Biochemist: The target is a type II toxin-antitoxin system RelE/ParE family toxin from Flavobacteriaceae: MVRTIRWTSRADRIFTEILEFYYRSTKSKSYSRKLNREIDEVLELIKIYPFLGMPSDVAYTRVFVSGHFKIFYEVKPDEIVVQLVWDTRQDPEKFPLT

The starting antibody Fv, with heavy (HC) and light (LC) chains each numbered sequentially, is: VH: EVQLVESGGGLIQPGGSLRLSCAASGFTFSDGKMSWVRQAPGKGLEWVSVIDGDGDTDYADSVKGRFTISRDNSKNTLYLQMSSLRAEDTAVYYCARTEYAIMAYWGQGTMVTVSS VL: DIQMTQSPFTLSASVGDRVTITCRASQSINNLFNWYQQKPGKAPKLLIYAIRGLQSGVPSRFSGSESGTDFTLTISSLQPEDFATYYCQQKFGWTYTFGQGTKVEIK

Predicted complex (target, then binder):
């Protein structure tokens, strides 16, 4: 059975903020659309290869690095839970996972 | 059963133009990210261009402004329009289906020779 | 921006040898690092995806690993069908970079 993708409320909100930031910064939706598609492609790959990301310091959470972005996710029997999409160019003190 | 078949290669003089085609079958073409990769005789692989399912494109610096990647989803066909061709563009051109960074399916290539 | 330094460029080896090919990226790169095999007159073929994932149909003598910024393809016991050219490849942003290739030749 193929796993489904689920975003936590926090992950969804933070990723939306990333997309809005790049929209405002570039005055265009082009970058945000490419980023969104890129993340979707990585998540589809993770559904096929759930252990593609490396273990992280966050319990039960793996990390996959895509360019400047880190995708933190958990593998469950029937789903992949996206915990965070982190822009590594942001202030590391704002990192929200413990 | 994924198949990719390139065509349109040939001999062309410097400054000339060619359009390459890649006929695709065995997958949902409109969703697929597609790339062109070239290989000069006796040399290594060089990525040329990519187009995603929404039609967004990216190019290697060596071909920016001279090459245009495009797709026709109604014909399951990928294109590479090459102009202002140079001797260093001489290569076998492969199309590849690309999932994120992974080029799992390749065509057999079409040869482009740019020679005076 | 990202350059891949693949080494060695040419490698002479005998059947049964352990063969190691290394790629080093010029900058820190993502976790997705792929290896391709190409035989003369043929299209490249995916061997290893995402550093260590073995593509379907690829023999288990092929393996991938990383150490720091170095990414390694290993053939544990070289077979006659393994004489080919090997390329590393990675993606950064929306662009793709191949190493220059390593030709594995019979000694």
């Amino acid at each position: 059975m193929v796993r489904t993708i689920r975003w936590t409320s926090r992950a969804d909100r933070i990723f939306t903020e990333i997309l809005e930031f790049y929209y405002r910064s570039t005055k265009s939706k082009s970058y945000s659309r490419k980023l969104n598609r890129e993340i979707d492609e990585v998540l589809e790959l993770i559904k096929i290869y759930p252990f593609l990301g490396m273990p992280s310091d966050v319990a039960y959470t793996r990390v996959f690095v895509s360019g400047h972005f880190k995708i933190f996710y958990e593998v469950k029997p029937d789903e992949i839970v996206v915990q965070l999409v982190w822009d590594t160019r942001q202030d590391p003190e704002k990192f929200p996972l413990t | 059963e994924v198949q990719l078949v390139e065509s349109g290669g040939g001999l062309i003089q410097p400054g000339g133009s060619l359009r390459l085609s890649c006929a695709a079958s065995g997958f949902t073409f409109s969703d697929g990210k597609m790339s062109w990769v070239r290989q000069a005789p006796g040399k290594g692989l060089e990525w040329v261009s990519v187009i995603d399912g929404d039609g967004d494109t990216d190019y290697a610096d060596s071909v920016k402004g001279r090459f245009t990647i495009s797709r026709d989803n109604s014909k399951n066909t990928l294109y590479l329009q090459m102009s202002s061709l140079r001797a260093e563009d001489t290569a076998v051109y492969y199309c590849a289906r690309t999932e994120y960074a992974i080029m799992a399916y390749w065509g057999q290539g079409t040869m482009v020779t740019v020679s005076s | 921006d990202i350059q891949m330094t693949q080494s060695p460029f040419t490698l002479s080896a005998s059947v049964g040898d352990r063969v190691t090919i290394t790629c080093r990226a010029s900058q820190s790169i993502n976790n997705l690092f792929n290896w391709y095999q190409q035989k003369p007159g043929k299209a490249p073929k995916l061997l290893i995806y995402a550093i260590r994932g073995l593509q379907s149909g690829v023999p288990s003598r092929f393996s991938g690993s990383e150490s720091g910024t170095d990414f390694t393809l290993t053939i544990s016991s070289l077979q006659p069908e393994d004489f080919a050219t090997y390329y590393c490849q990675q993606k950064f942003g929306w662009t793709y970079t191949f190493g220059q290739g390593t030709k594995v030749e019979i000694k």

Structural biologist: All the structures and binding outcomes here are computed predictions, not measurements.

Biochemist: What does HC D58S/LC N30M do?

Structural biologist: It is predicted to impair binding. In the parent, our starting design, HC D58 in CDR-H2 forms a salt bridge with target K34, while LC N30 in CDR-L1 grazes target V65, S66 and G67. The candidate cannot be placed reliably, so its contacts are unknown and neither mutation can be singled out.

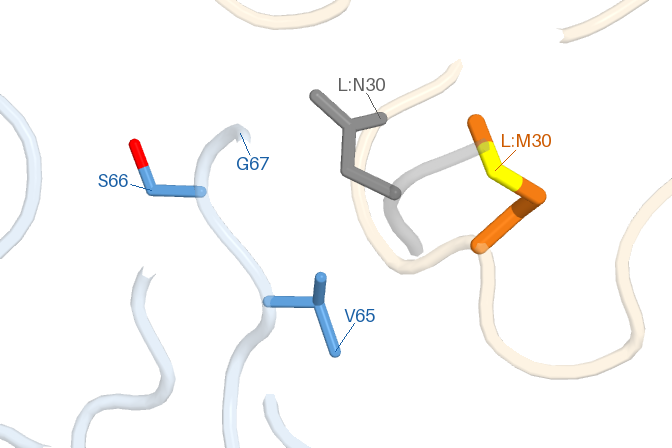
LC N30M near target V65, S66 and G67, with the old side chain gray, the new one orange and target residues blue. Each close-up shows one of several predicted models, with close polar atoms joined by dashes; the description keeps to bonds found in a majority of the models.

Biochemist: How about LC L32Q/A50S?

Structural biologist: Predicted affinity holds about level. Glutamine in CDR-L1 still rests against target F64 and adds a hydrogen bond to the target's V65 backbone, while serine in CDR-L2 keeps alanine's contact with target L52. Other contacts come and go, and the parent stays.

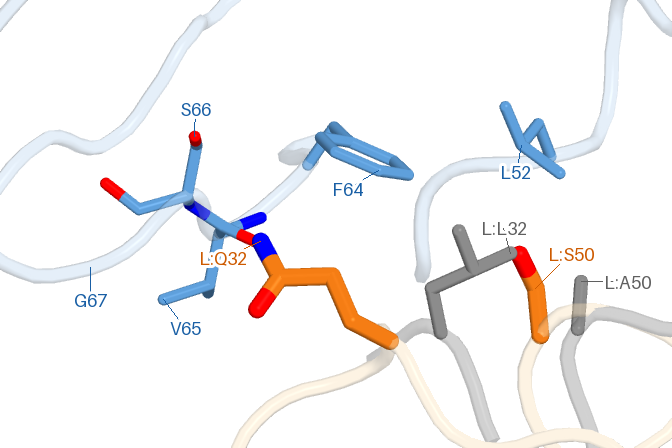
LC L32Q/A50S with target L52, F64 and V65.

Biochemist: And LC N31F, in CDR-L1?

Structural biologist: That is a far poorer predicted binder. The asparagine lies against target F64 and V65, on a strand. A phenyl ring may be too bulky there or lack a useful polar group, but the candidate has no dependable pose to check.

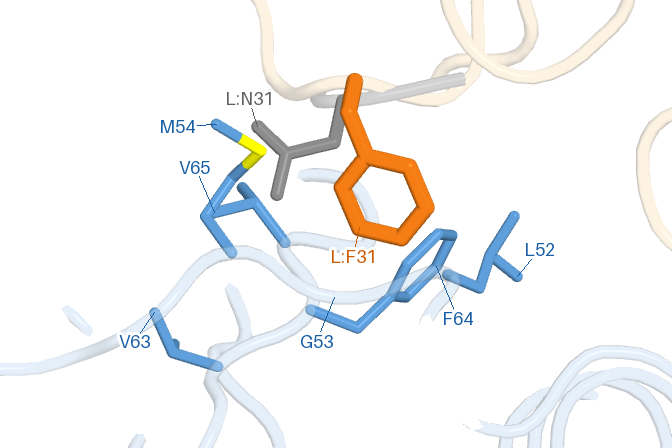
LC N31F laid onto the parent's pose, near target M54, F64 and V65.

Biochemist: What happens with LC N31E/A50W?

Structural biologist: Predicted affinity falls sharply. The pair would put a charge beside target F64 and V65, and a large ring where alanine meets target L52. Either could disturb this hydrophobic patch, though the candidate's placement is too uncertain to tell.

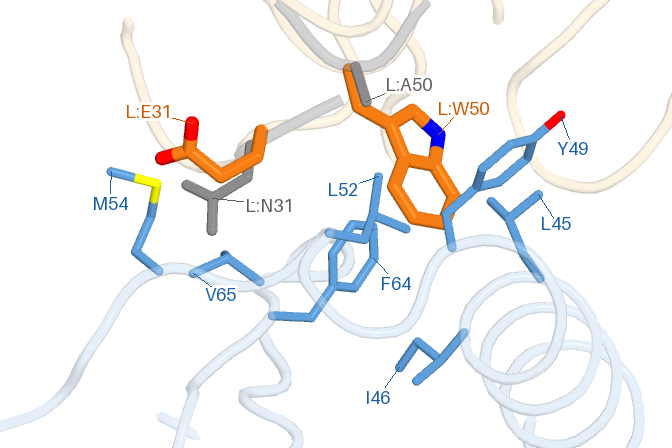
LC N31E/A50W laid onto the parent's pose, near target L45, Y49, L52, F64 and V65.

Biochemist: What about LC N30T?

Structural biologist: It is predicted to be harmless, with no real gain. Asparagine skims target V65 through G67, whereas threonine skims only V65. Elsewhere, HC Y100 reaches target L45 and HC D56 leaves target K34. The starting design remains the parent.

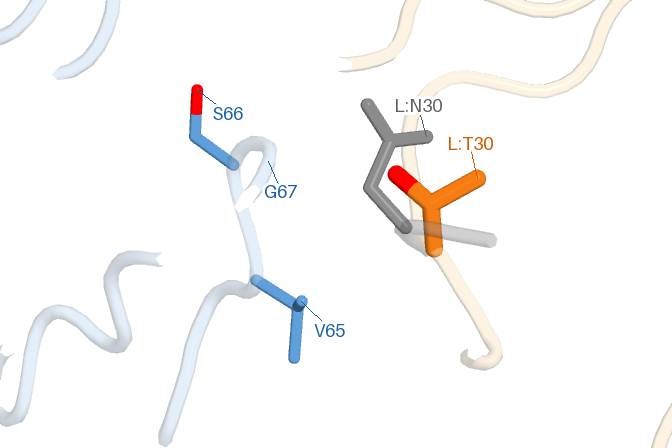
LC N30T beside target V65, S66 and G67.

Biochemist: How does the framework mutation LC Y49F fare?

Structural biologist: It is predicted to improve binding greatly, and this candidate becomes the parent. The tyrosine leans on the target's own Y49; phenylalanine keeps that contact and adds target L52. Dropping the hydroxyl probably suits this nonpolar surface. HC D56 also gains a salt bridge to target R33, and LC R52 a hydrogen bond to the target's L52 backbone.

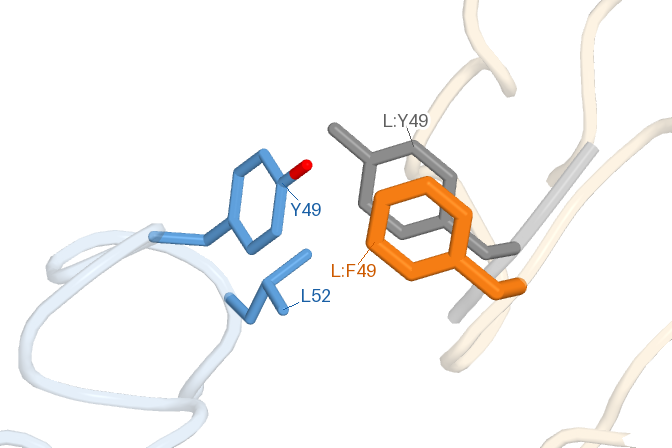
LC Y49F with target Y49 and L52.

Biochemist: On that parent, what does HC Y100H/LC A50M do?

Structural biologist: The pair is predicted to be very damaging. In this parent, HC Y100 in CDR-H3 lies along target helix residues E41, E44, L45 and I48; histidine retains only L45 and I48. Methionine keeps alanine's contacts with target L52 and F64 and extends to L45. Lost helix coverage or crowding could be responsible, but the two cannot be separated.

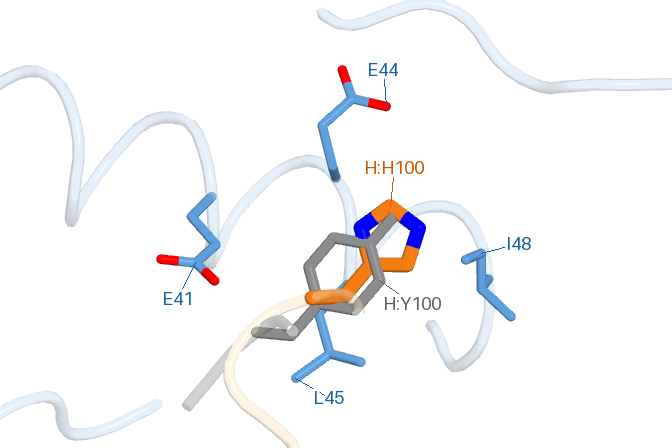
HC Y100H with target E41, E44, L45 and I48.

Biochemist: What about LC G93F, in CDR-L3?

Structural biologist: Predicted affinity rises, and the mutation is carried forward. Glycine hardly reaches target E38, whereas phenylalanine settles against target L35. Covering that hydrophobic helix residue plausibly outweighs the contacts lost between HC Y100 and target E41, and between LC L32 and target S66.

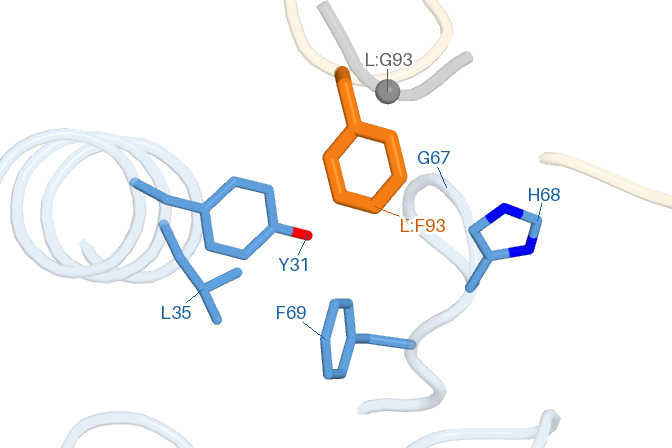
LC G93F with target Y31, L35, G67 and H68.

Biochemist: And LC N30T in this background?

Structural biologist: Here it is predicted to be harmful. Threonine trades asparagine's glancing contacts for a hydrogen bond to the target's V65 backbone, while HC D56 loses contact with target K34. That loss also occurs where the mutation is harmless, so the contacts don't explain the difference.

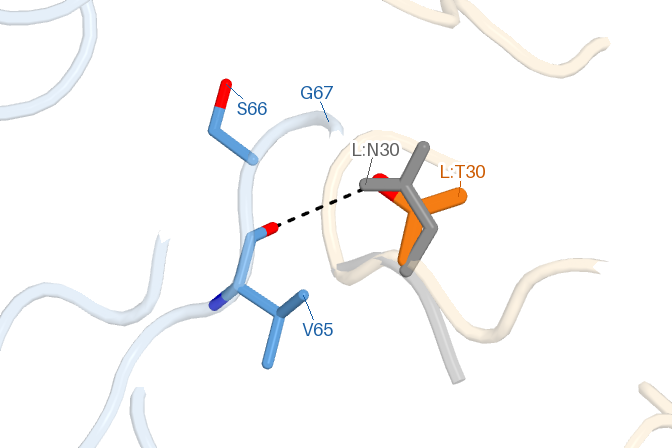
LC N30T near target V65, S66 and G67.

Biochemist: What does LC I29L do next door?

Structural biologist: It is predicted to be tolerated, leaving the parent in place. Both isomers only brush target V65, which may be why their shape matters little. LC R52 picks up target M54, while HC D56 lets go of target K34.

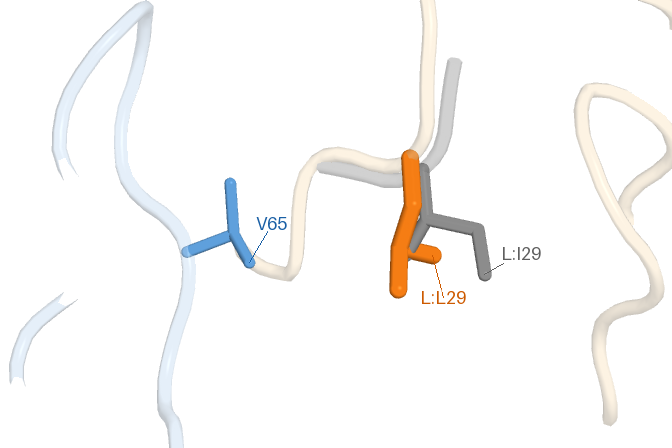
LC I29L beside target V65.

Biochemist: How does LC N31F behave on the current parent?

Structural biologist: It gives a poorer predicted binder. Asparagine touches target F64 and bonds to the target's V65 backbone through both its main chain and its side chain. Phenylalanine keeps the main-chain hydrogen bond and covers target M54, F64 and V65, but loses the side-chain bond. Extra nonpolar contact apparently cannot replace it.

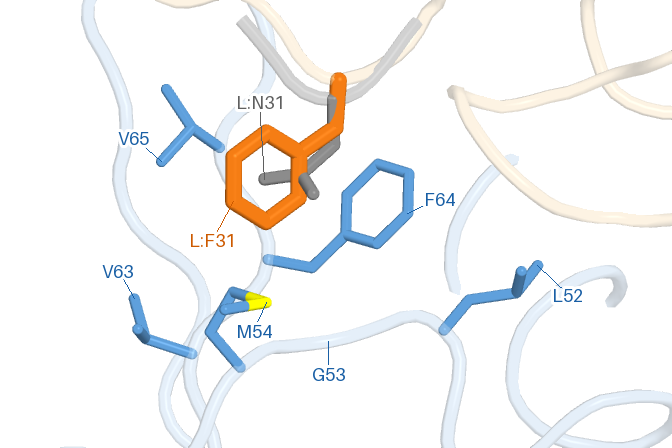
LC N31F with target M54, F64 and V65.

Biochemist: What comes of HC Y100L/LC W94Y?

Structural biologist: Together they are predicted to be advantageous, and both join the parent. Leucine holds target E44 and L45 but gives up I48. In CDR-L3, tyrosine keeps tryptophan's contact with target K34 and adds E38; elsewhere, LC E66 meets target M54. The smaller side chains may fit the helix better, though neither can be credited alone.

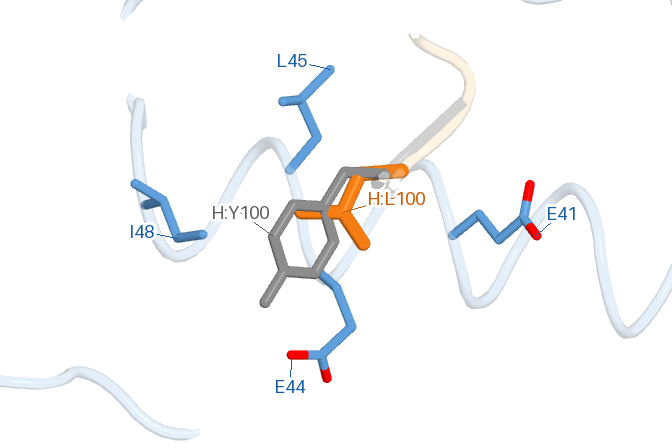
HC Y100L with target E41, E44, L45 and I48.

Biochemist: What about LC I29Y?

Structural biologist: Predicted affinity is essentially unchanged, so the parent stays. Isoleucine now contacts target M54, and tyrosine spans both M54 and V65. LC N31 gains a hydrogen bond to the target's L52 backbone, but LC E66 loses target M54, so the changes may cancel.

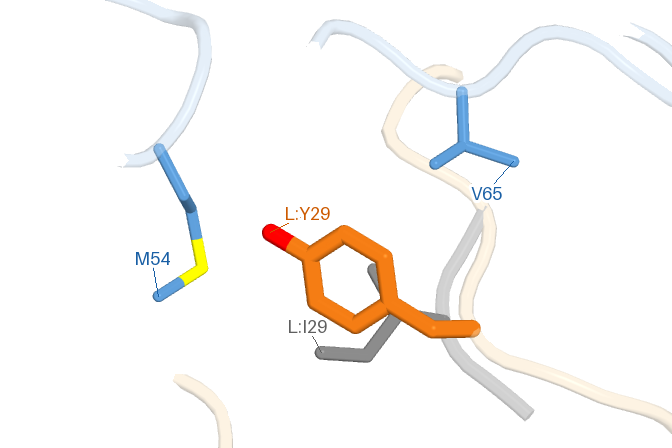
LC I29Y with target M54 and V65.

Biochemist: And HC A104V/LC N30T?

Structural biologist: That is predicted to impair binding severely. Neither residue at HC 104, in CDR-H3, makes lasting target contact, and LC 30 remains peripheral. HC K33 loses its salt bridge to target E38 and CDR-H2 contacts rearrange, with HC D58 gaining a bridge to target K34. Valine might shift the heavy-chain loops indirectly, but its effect isn't isolated.

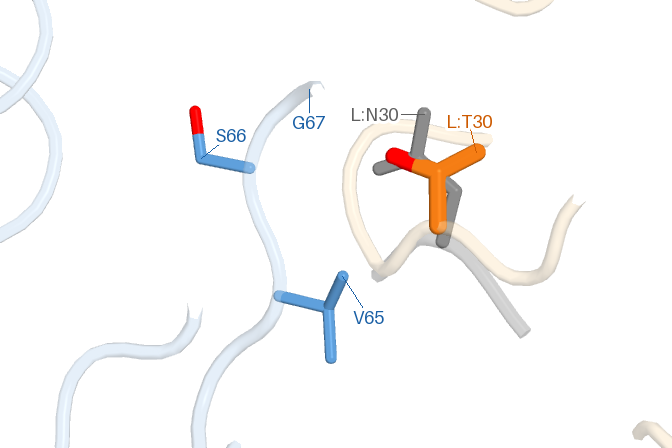
LC N30T alongside target V65, S66 and G67.

Biochemist: How does LC N30T/I51V turn out?

Structural biologist: Predicted affinity falls. Threonine replaces asparagine's light touch with a hydrogen bond to the target's V65 backbone. Valine in CDR-L2 loses isoleucine's faint contact with target M54, and LC E66 leaves that methionine too. Uncovering it may cost something, as may the threonine.

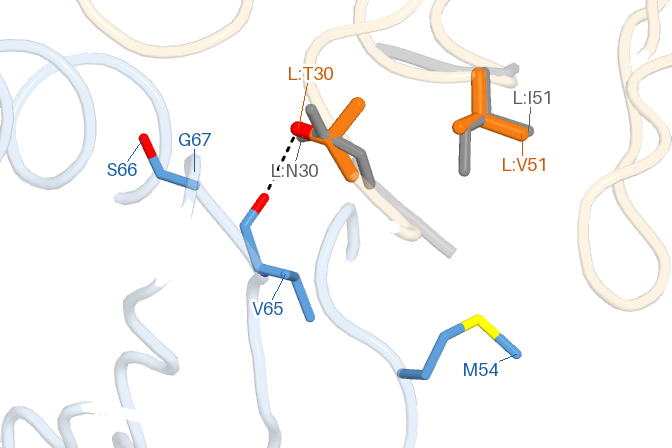
LC N30T/I51V with target M54, V65, S66 and G67.

Biochemist: What does LC L32W do?

Structural biologist: It is predicted to be tolerated without benefit, and isn't kept. Leucine contacts target F64; tryptophan also reaches target V42, L45 and S66, hydrogen bonding to the serine. The contacts don't explain why that larger footprint brings no gain.

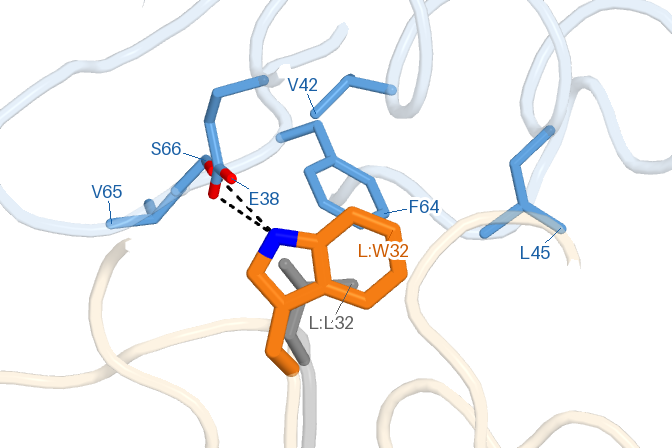
LC L32W with target V42, L45, F64 and S66.

Biochemist: Which design is best overall?

Structural biologist: The one carrying HC Y100L and LC Y49F/G93F/W94Y, a far better predicted binder than the start, with a confidently modelled interface: VH: EVQLVESGGGLIQPGGSLRLSCAASGFTFSDGKMSWVRQAPGKGLEWVSVIDGDGDTDYADSVKGRFTISRDNSKNTLYLQMSSLRAEDTAVYYCARTELAIMAYWGQGTMVTVSS VL: DIQMTQSPFTLSASVGDRVTITCRASQSINNLFNWYQQKPGKAPKLLIFAIRGLQSGVPSRFSGSESGTDFTLTISSLQPEDFATYYCQQKFFYTYTFGQGTKVEIK

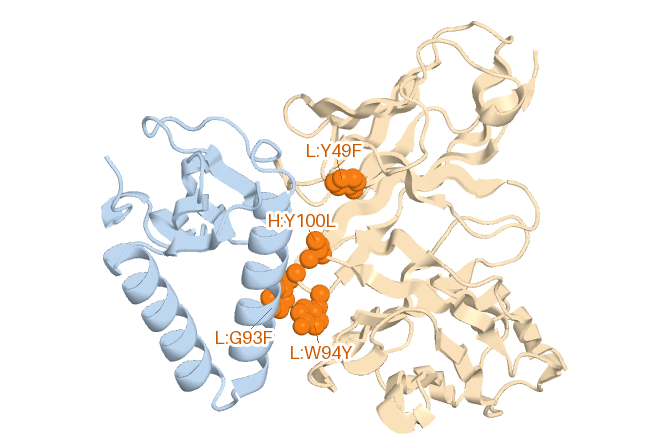
The whole final complex, target pale blue and binder pale orange, with HC Y100L and LC Y49F/G93F/W94Y as orange spheres.

Biochemist: So what does this target want from a binder?

Structural biologist: The predictions favor nonpolar rings on its hydrophobic patches: LC F49 against target L45, Y49 and L52, and LC F93 against target Y31 and L35. Each is supported by a single mutation. HC L100 on target E44 and L45, and LC Y94 on target K34 and E38, are favored as a pair. HC I102 on target L45, LC L32 on target F64 and LC F92 on target G67 and H68 extend the contact surface.

The charged helix is met by opposite charges. HC D52, D54 and D56 face target R33, K34 and R37, while HC K33 and LC K91 engage the acidic patch at target E38 and E41. At the strand, the predictions favor LC N31, whose small amide bonds to the target's V65 backbone.

They argue against phenylalanine at LC 31 and against replacing LC N30, which never helps. Bulky residues at LC 50 are suspect, although they appear only alongside other mutations. LC 29 and 32 accept varied side chains, but extra contacts there bring no rise in predicted affinity.